# Tuning an antibody interface against ribonuclease VapC46

This site on ribonuclease VapC46, from Mycobacterium tuberculosis, poses a problem of mixed chemistry. Nonpolar side chains lie among arginines, histidines and aspartates, spread over helices, strands and loops. A binder has to cover the nonpolar surface while leaving the neighbouring polar groups with either a partner or access to water.

Target sequence: MAAIYLDSSAIVKLAVREPESDALRRYLRTRHPRVSSALARAEVMRALLDKGESARKAGRRALAHLDLLRVDKRVLDLAGGLLPFELRTLDAIHLATAQRLGVDLGRLCTYDDRMRDAAKTLGMAVIAPS

Starting antibody Fv: VH: QVQLVQSGAEVKKPGASVKVSCKASGYTSTSGIMNWMRQAPGQGLEWMGWILIGSGITTYADKFQGRVTFTLDTSISTAYMELSRLRSDDTAVYYCAREVQTDGDDPVAISIWGQGTLVTVSS VL: DVVMTQSPLSLPVTLGQPASISCRSSQSLDDDVFPPMLHWYLQKPGQSPQLLIYLVSKRASGVPDRFSGSGSGTDFTLKISRVEAEDVGVYYCMQELGMRYTFGQGTKLEIK

This is the structural model for those sequences.
């Protein structure tokens, strides 16, 4: 059972009802472990700041279904060296966290085109259920 | 099928450490979760945490954070649980256990358990 | 942490009669993200636990249909329609929110 790593764009899809949300929920129902970065606590809640209290509550529930890996020195050092040069720091932290899963990483789940392209360049299998 | 075989019973003094092994056989997967639970005599089950068997990434229950360490030796398909600074209330049967998907698309609870390892802590 | 509370803790039952075990969580396990991830285990005397029911109501492979599970929100129930001698043991509910697991205290089922 390989892990599914979700970035914040995927977690937001769990929290708000969008066309892809039902497909994502069906995909995730059969999978353990579900993993992300502790960084997602901030990113998801900030993405929902202007969406109302109901959306923010749903964001906290979506995060509660995941194991959120700490952002420690090892992850930060790895993220600081990831290519390509254009990679944004927050995206690099997600990718570094996903890389730590090694052979346990099944798929990286993202709906962000920039994250998808960077993950593919690093040799990760990427999915965006729809 | 998958079997989990644990090391034998141990007797320890307070303040010592114990290391329980859990050897897996009958599978080819290099990924997944190994859970550790314990059960004090006459008491219920208590989850201690898990380890990803491919990467060695761990999650510990808050109660055990700082006293327990999970490790792997993938060359012999064996997981280890080490509990330090033992106390008499650490006397328990310790279990390793894994999740196995049993029906189609549904998520699966922990379903394969080791036979248990009795650890007795006495002065 | 999610606390799971079982009742009763001791359940003497006459052979052939029904049995019912309650499990309550300290917070709702029911949300619109996933179905409740609540499971039931049986630990027979001298054995390791075995999975009975997963996802509230689904029977594990080989589990007789006299076992059933139901519930939502914070309240979940395991029922045995007719208790047999082989059903003796301790029953546990378990939840896995965030892949951090919590067991109930256990319900010891005995034939009286």
């Amino acid at each position: 059972m390989a892990a599914i790593y979700l970035d914040s764009s995927a977690i937001v899809k769990l929290a708000v009802r969008e066309p892809e949300s039902d497909a994502l929920r069906r995909y995730l129902r059969t999978r353990h472990p579900r993993v992300s970065s502790a960084l997602a606590r901030a990113e998801v809640m900030r993405a929902l700041l202007d969406k109302g209290e109901s959306a923010r509550k749903a964001g906290r529930r979506a995060l509660a279904h995941l194991d959120l890996l700490r952002v420690d020195k090892r992850v930060l050092d790895l993220a600081g060296g990831l290519l390509p040069f254009e990679l944004r720091t927050l995206d690099a932290i997600h990718l570094a966290t996903a890389q730590r899963l090694g052979v346990d990483l099944g798929r990286l789940c993202t709906y962000d085109d920039r994250m998808r392209d960077a993950a593919k360049t690093l040799g990760m299998a990427v999915i965006a259920p729809s | 099928q998958v079997q989990l075989v644990q090391s034998g019973a141990e007797v320890k003094k307070p303040g010592a450490s114990v290391k329980v092994s859990c050897k897996a056989s009958g599978y080819t997967s290099t990924s997944g979760i190994m859970n550790w639970m314990r059960q004090a005599p006459g008491q219920g089950l208590e989850w201690m945490g898990w380890i990803l068997i491919g990467s060695g990434i761990t999650t510990y229950a808050d109660k055990f954070q700082g006293r327990v360490t999970f490790t792997l030796d993938t060359s012999i398909s064996t997981a280890y649980m080490e509990l330090s600074r033992l106390r008499s209330d650490d006397t328990a049967v310790y279990y390793c256990a894994r999740e196995v998907q049993t029906d189609g698309d549904d998520p699966v609870a922990i379903s394969i358990w080791g036979q248990g390892t009795l650890v007795t802590v006495s002065s | 942490d999610v606390v799971m509370t079982q009742s009763p803790l001791s359940l003497p039952v006459t052979l052939g009669q029904p049995a019912s075990i309650s499990c309550r969580s300290s917070q709702s396990l029911d949300d619109d993200v996933f179905p409740p991830m609540l499971h039931w285990y049986l630990q027979k005397p001298g054995q390791s636990p075995q999975l009975l029911i997963y996802l509230v109501s689904k029977r594990a492979s080989g589990v007789p249909d006299r076992f059933s599970g139901s519930g939502s929100g914070t309240d979940f129930t395991l029922k045995i329609s007719r208790v047999e001698a082989e059903d003796v043991g301790v029953y546990y509910c378990m939840q896995e929110l965030g892949m951090r697991y919590t067991f109930g205290q256990g319900t010891k089922l005995e034939i009286k």

All structures and outcomes here are computed rather than measured, with each effect on binding inferred from a model of the complex and the score of its interface.

Binder residues carry the prefix VH or VL, and residues without a prefix belong to the target. Numbering runs sequentially along each chain and follows no antibody scheme. Each step mutates the template, meaning the best design so far, and is compared with it.

## Step 1: VH E99S, VH D105T and VL E96K

With VH E99S, VH D105T and VL E96K, predicted affinity stays about level, and the starting design remains the template. In CDR-L3, VL E96 hydrogen-bonds to H32, whereas the lysine forms a salt bridge with D67. Meanwhile D67 loses its contacts with VH W50 and VH T59, so the new charge pair may merely replace existing interactions. The two CDR-H3 positions are marginal to the interface before and after.

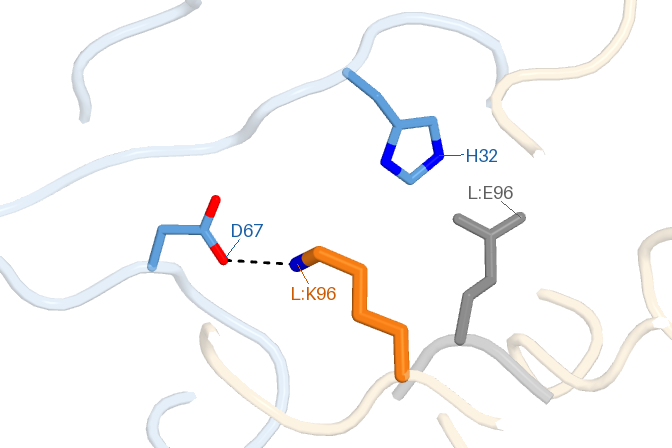
VL E96K near H32 and D67, with the old side chain in gray, the new one in orange and target residues in blue. Each close-up shows one of several predicted models, with close polar atoms joined by dashes; the text follows the consensus of the predictions, so the two can differ.

## Step 2: VH D106K and VL V33Q

The pair VH D106K and VL V33Q scores far below the template and is dropped. VL V33 in CDR-L1 rests against L14, A62 and H65, but the glutamine lies against R25 instead. A polar amide may suit that largely nonpolar patch poorly. The charge reversal in CDR-H3, which removes only a glancing contact with T30, could also be costly near an arginine-rich surface.

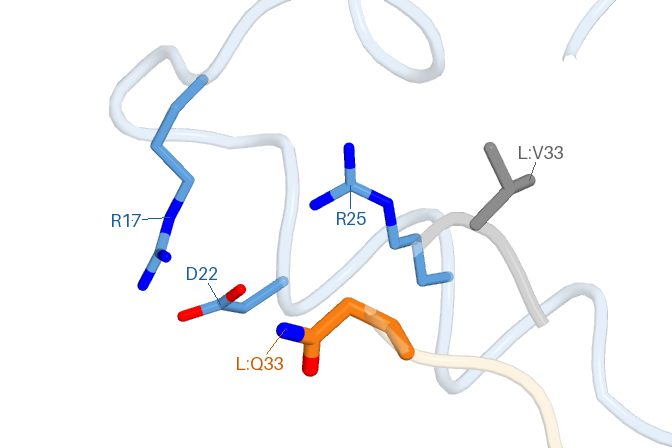
VL V33Q with R17, D22 and R25, the old binder superimposed on the new pose.

## Step 3: VH S31V and VH P107G

After VH S31V and VH P107G, computed binding goes down sharply, and neither is kept. In the template, VH S31 in CDR-H1 sits against D104, and VH P107 in CDR-H3 covers R29 and T30. The mutant cannot be placed reliably, so its contacts offer no explanation. Crowding by the branched valine and loosening of the loop by glycine are both plausible.

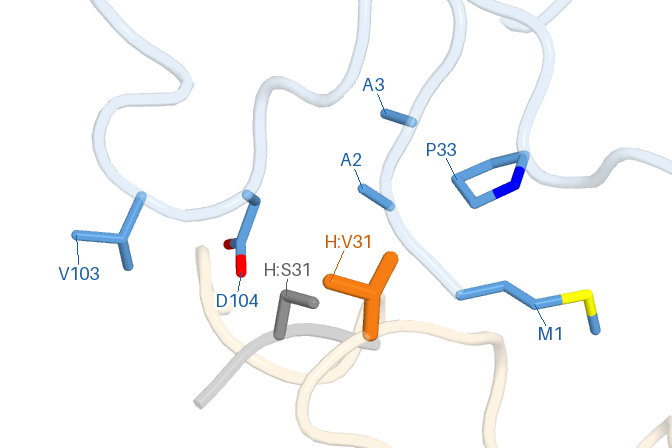
VH S31V with M1, A2, A3, P33, V103 and D104.

## Step 4: VH L52F, VH Q101E and VH V108I

Combining VH L52F, VH Q101E and VH V108I leaves the score essentially unchanged, so the template stands. In CDR-H2, VH L52 contacts only D104, while the larger phenylalanine also reaches the nonpolar A3, P33, V35 and L101. In CDR-H3, VH E101 hydrogen-bonds to the M1 backbone and VH I108 finds no stable partner. Losses elsewhere, including VH I57 against L69 and VH P107 against T30, may offset the added packing.

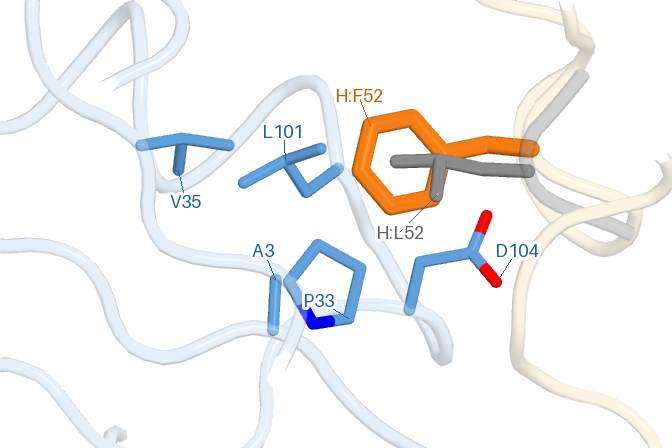
VH L52F with A3, P33, V35, L101 and D104.

## Step 5: VH L52N, VH P107A and VL G98V

The variant with VH L52N, VH P107A and VL G98V is predicted to bind much more weakly and is discarded. Its position on the target is too uncertain for contacts to be read. The mutations put a polar group beside a nonpolar patch, remove the CDR-H3 proline again, and add bulk at VL G98, whose backbone hydrogen-bonds to that of A64. Any of these could be responsible.

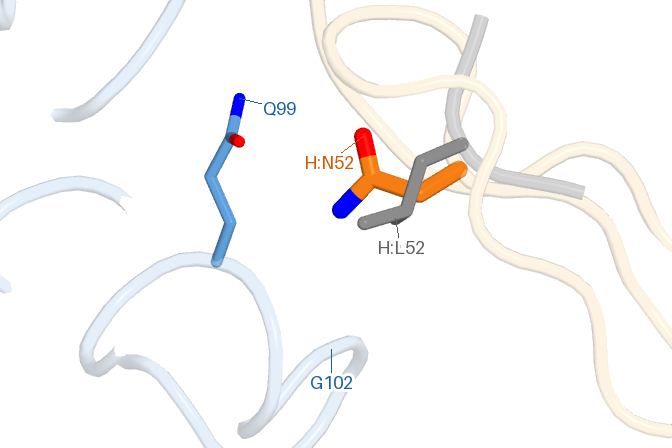
VH L52N with Q99 and G102, the old binder overlaid on the new pose.

## Step 6: VH L52F, VL D30E and VL V33I

With VH L52F, VL D30E and VL V33I, predicted affinity rises, and all three enter the template. The phenylalanine again extends from D104 across A3, P33, V35 and L101. VL I33 gives up L14, keeps A62 and H65, and adds R25 and R61, whose long aliphatic stems can pack with a nonpolar side chain. VL E30, like the aspartate before it, has no lasting contact.

Broader packing on both chains is a likely cause. No single mutation can take the credit, however, and VH L52F brings no net gain with its partners in step 4.

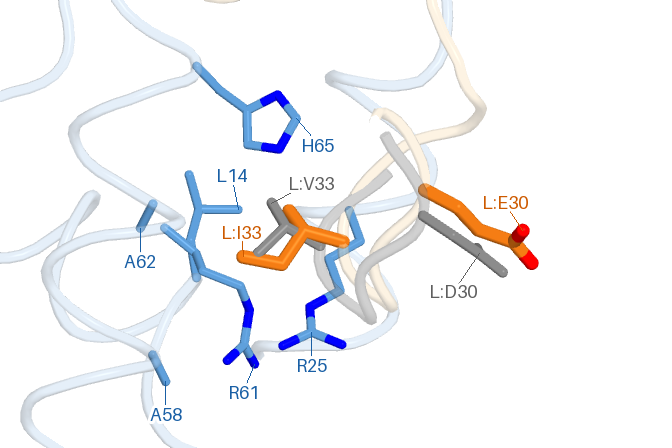
VL V33I and VL D30E with L14, R25, A58, R61, A62 and H65.

## Step 7: VH G32S, VH W50R and VH V108D

The set VH G32S, VH W50R and VH V108D scores on a par with the new template and is not adopted. VH R50 in CDR-H2 retains the tryptophan's packing with D67 and adds a salt bridge. VH S32 hydrogen-bonds to the M1 backbone in place of the glycine's backbone bond to D104, and VH D108 only grazes M1 and H32. VH F52 loses A3 and V35, which may cancel the polar gains.

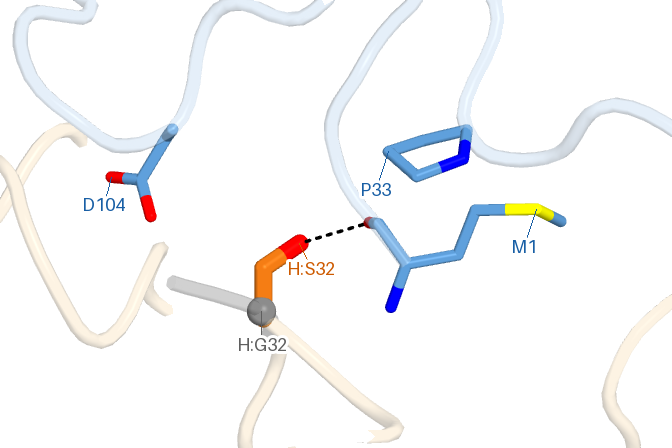
VH G32S with M1, P33 and D104.

## Step 8: VH E99L and VL I33V

Together, VH E99L and the reversion VL I33V are slightly superior by the score, and this design becomes the template. VH E99 has no consistent partner, whereas the leucine packs against M1 and H32. VL V33 regains L14 but gives up R25, R61, A62 and H65, and VL F34 loses R29. The new CDR-H3 packing may narrowly outweigh the smaller CDR-L1 footprint, although the two effects are not separated.

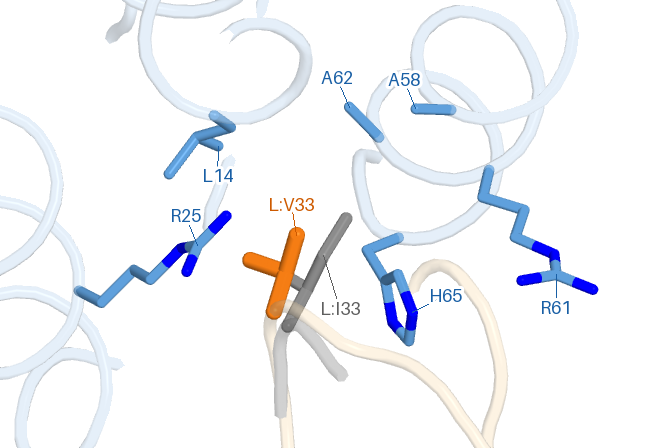
VL I33V with L14, R25, A58, R61, A62 and H65.

## Step 9: VH I33A, VH F52M and VH I57V

Predicted affinity falls with VH I33A, VH F52M and VH I57V, so the template is retained. All three side chains shrink. The alanine in CDR-H1 hardly reaches P33, and the methionine holds P33, L101 and D104 but lets go of A3 and V35. The valine keeps R100 and L101 and adds L69. Thinner coverage of the nonpolar surface around P33 is a reasonable explanation.

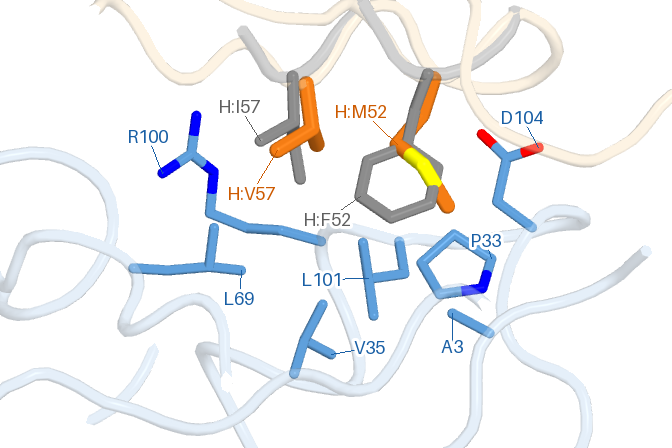
VH F52M and VH I57V with A3, P33, V35, L69, R100, L101 and D104.

## Step 10: VH S31Y, VH G54K and VL P35E

The design carrying VH S31Y, VH G54K and VL P35E is far inferior by the score and is set aside. VH S31 hydrogen-bonds to the M1 backbone and lies against A2 and D104, while the tyrosine contacts only A2 and H32. The adjacent VH G32 also loses its backbone bonds to M1 and D104.

By contrast, VH K54 preserves its backbone bond to D104 and adds packing with V103 and D104, and VL E35 still meets R29. This suggests, without proving, that the bulky tyrosine disturbs a close fit of CDR-H1.

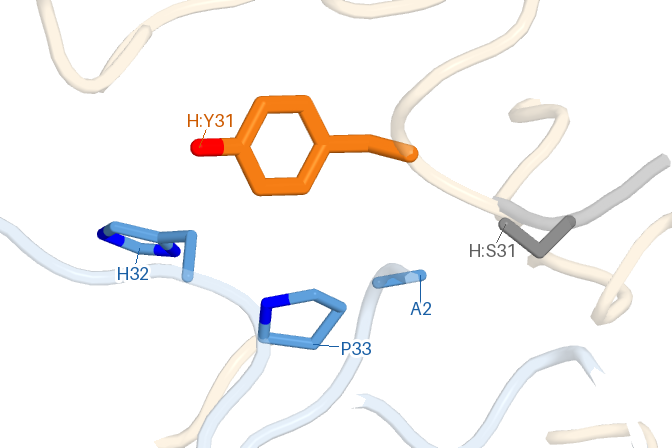
VH S31Y with A2, H32 and P33, the old binder superimposed on the new pose.

## Step 11: VH I53T, VH Q101E and VH V108T

Computed binding goes down with VH I53T, VH Q101E and VH V108T, and none is carried forward. VH T53, like the isoleucine, only brushes D104. VH E101 gains packing with M1 and a hydrogen bond to its backbone, while VH T108 loses the valine's contact with that residue. The cost may lie in CDR-H1, where VH S31 leaves D104 and VH G32 again loses its bonds to M1 and D104.

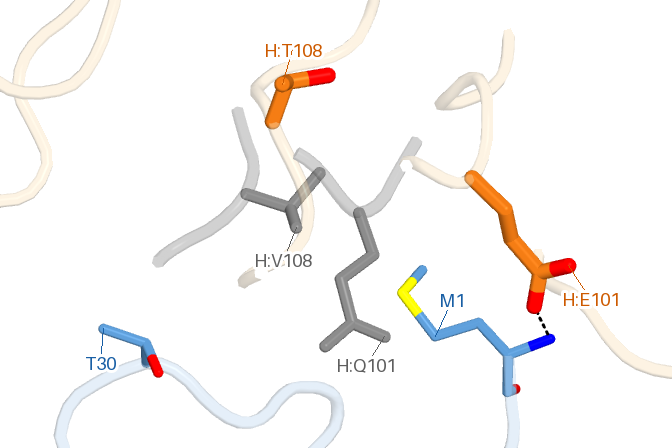
VH Q101E and VH V108T with M1 and T30.

## Step 12: VH L99Y, VH Q101Y and VL L97F

The aromatic mutations VH L99Y, VH Q101Y and VL L97F make little difference to predicted affinity and are not retained. VH Y101 packs with M1 and H32 and hydrogen-bonds to H32, where the glutamine has no stable contact. VH Y99 keeps H32 but loses M1, and VL F97 covers A64 and H65 as the leucine does. The loss of backbone bonds between CDR-H1 and M1 may balance the additions.

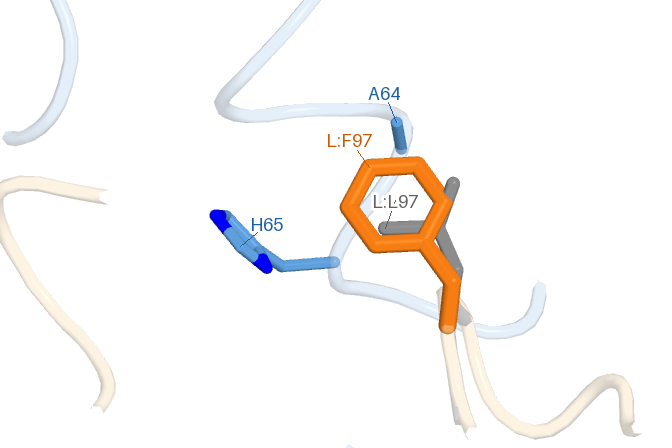
VL L97F with A64 and H65.

## Step 13: VH I57Y and VL V33G

With VH I57Y and VL V33G, the Fv is predicted to bind about as tightly as the template, which stays in place. The tyrosine keeps R100, exchanges L101 for L69 and R70, and hydrogen-bonds to R70. The glycine gives up L14 but bonds to R29 through its backbone. Hydrogen bonds from VH T59 to D67 and from VL D31 to H65 disappear, so the interface seems to trade one set of contacts for another.

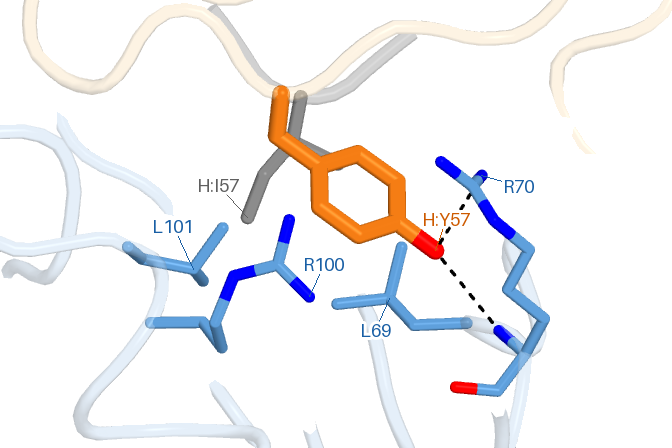
VH I57Y with L69, R70, R100 and L101.

## Step 14: VH V108T and VL P35G

Computed binding holds steady after VH V108T and VL P35G, and the template is unchanged. The binder shifts on the target. VH T108 leaves M1 and forms a backbone hydrogen bond with R31, which VH Q101 also engages. In CDR-L1, the glycine loses the proline's contact with R29, and VL F34 leaves L28 and R34. Gains on VH appear to compensate for losses on VL.

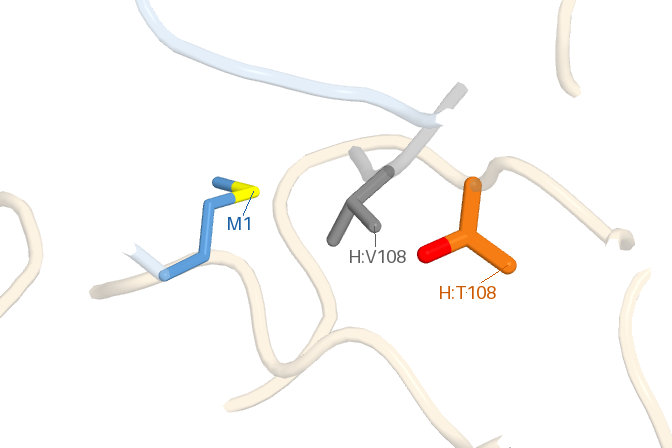
VH V108T with M1.

## Step 15: VH L99T and VL L97F

The pair VH L99T and VL L97F scores level with the template and is not kept. The threonine only skims M1, where the leucine packs with M1 and H32, and VL F97 holds H65 but not A64. New contacts from VH W50 to H32 and D67 may make up the difference. Leucine at VH position 99 thus appears dispensable in this setting.

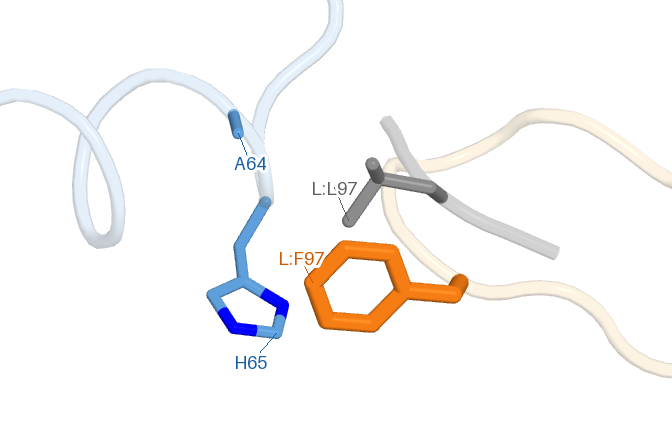
VL L97F alongside A64 and H65.

## Step 16: VH A109Y, VL V33I and VL Y101L

The variant with VH A109Y, VL V33I and VL Y101L is predicted to bind more tightly and becomes the template. VL I33 exchanges L14 for R25, R61 and A62. Beside it, VL D32 gains a salt bridge with R61 and VL F34 recovers R29. VH P107 regains T30, although CDR-H1 loses its backbone-to-backbone bonds with M1.

Neither VH position 109 nor VL position 101 has a persistent target contact before or after. The isoleucine offers the most direct explanation, but the other mutations may contribute by reshaping CDR-H3 and CDR-L3.

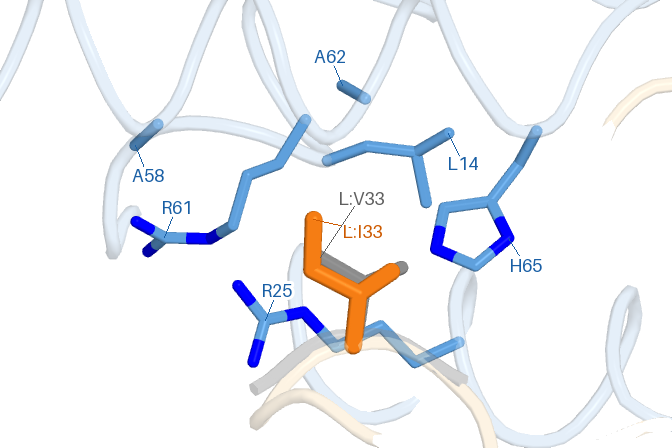
VL V33I with L14, R25, A58, R61, A62 and H65.

## The resulting design

The best design overall comes from step 16. It scores far above the starting Fv, and its interface is predicted with confidence. It carries VH L52F, VH E99L, VH A109Y, VL D30E, VL V33I and VL Y101L.

Final sequence: VH: QVQLVQSGAEVKKPGASVKVSCKASGYTSTSGIMNWMRQAPGQGLEWMGWIFIGSGITTYADKFQGRVTFTLDTSISTAYMELSRLRSDDTAVYYCARLVQTDGDDPVYISIWGQGTLVTVSS VL: DVVMTQSPLSLPVTLGQPASISCRSSQSLEDDIFPPMLHWYLQKPGQSPQLLIYLVSKRASGVPDRFSGSGSGTDFTLKISRVEAEDVGVYYCMQELGMRLTFGQGTKLEIK

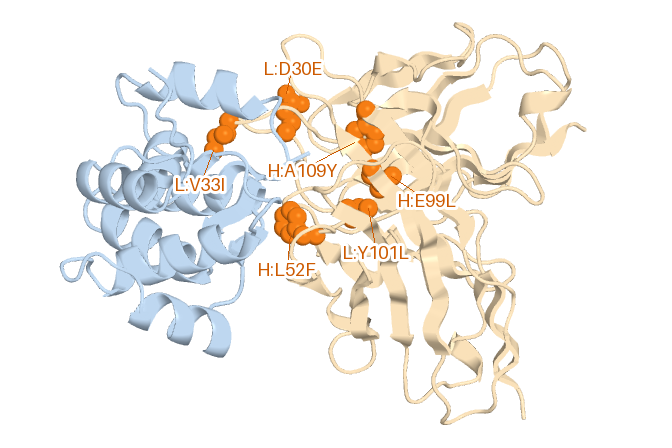
The whole final complex, with the target in pale blue, the binder in pale orange and side chains that differ from the start as orange spheres.

## What VapC46 wants from a binder

The predictions favor nonpolar coverage of two patches. On one, the aromatic VH F52 spans A3, P33, V35 and L101, flanked by the aliphatic VH I33 and VH I57. On the other, VL I33 lies against R25, R61 and A62, while VL F34 covers L14, L28, R29, R34 and H65. Isoleucine at VL position 33 features in both of the clearer gains, though always with other mutations, and valine or glycine is tolerated in some combinations.

Around these patches, the favored models keep small or polar residues. VH G32, VH G54 and VH S55 hydrogen-bond to D104, VH T59 to D67, and VL G98 to the A64 backbone. The acidic VL D31 and VL D32 pair with H65 and R61, respectively.

The predictions disfavor combinations that enlarge VH S31, replace VH P107, shrink the side chains around P33, or join glutamine at VL position 33 with lysine at VH position 106. They also give no net reward to designs that add a salt bridge to D67 or hydrogen bonds to H32 or R70 while shedding other contacts. Overall, they favor extending nonpolar packing while the hydrogen bonds around D104 stay intact.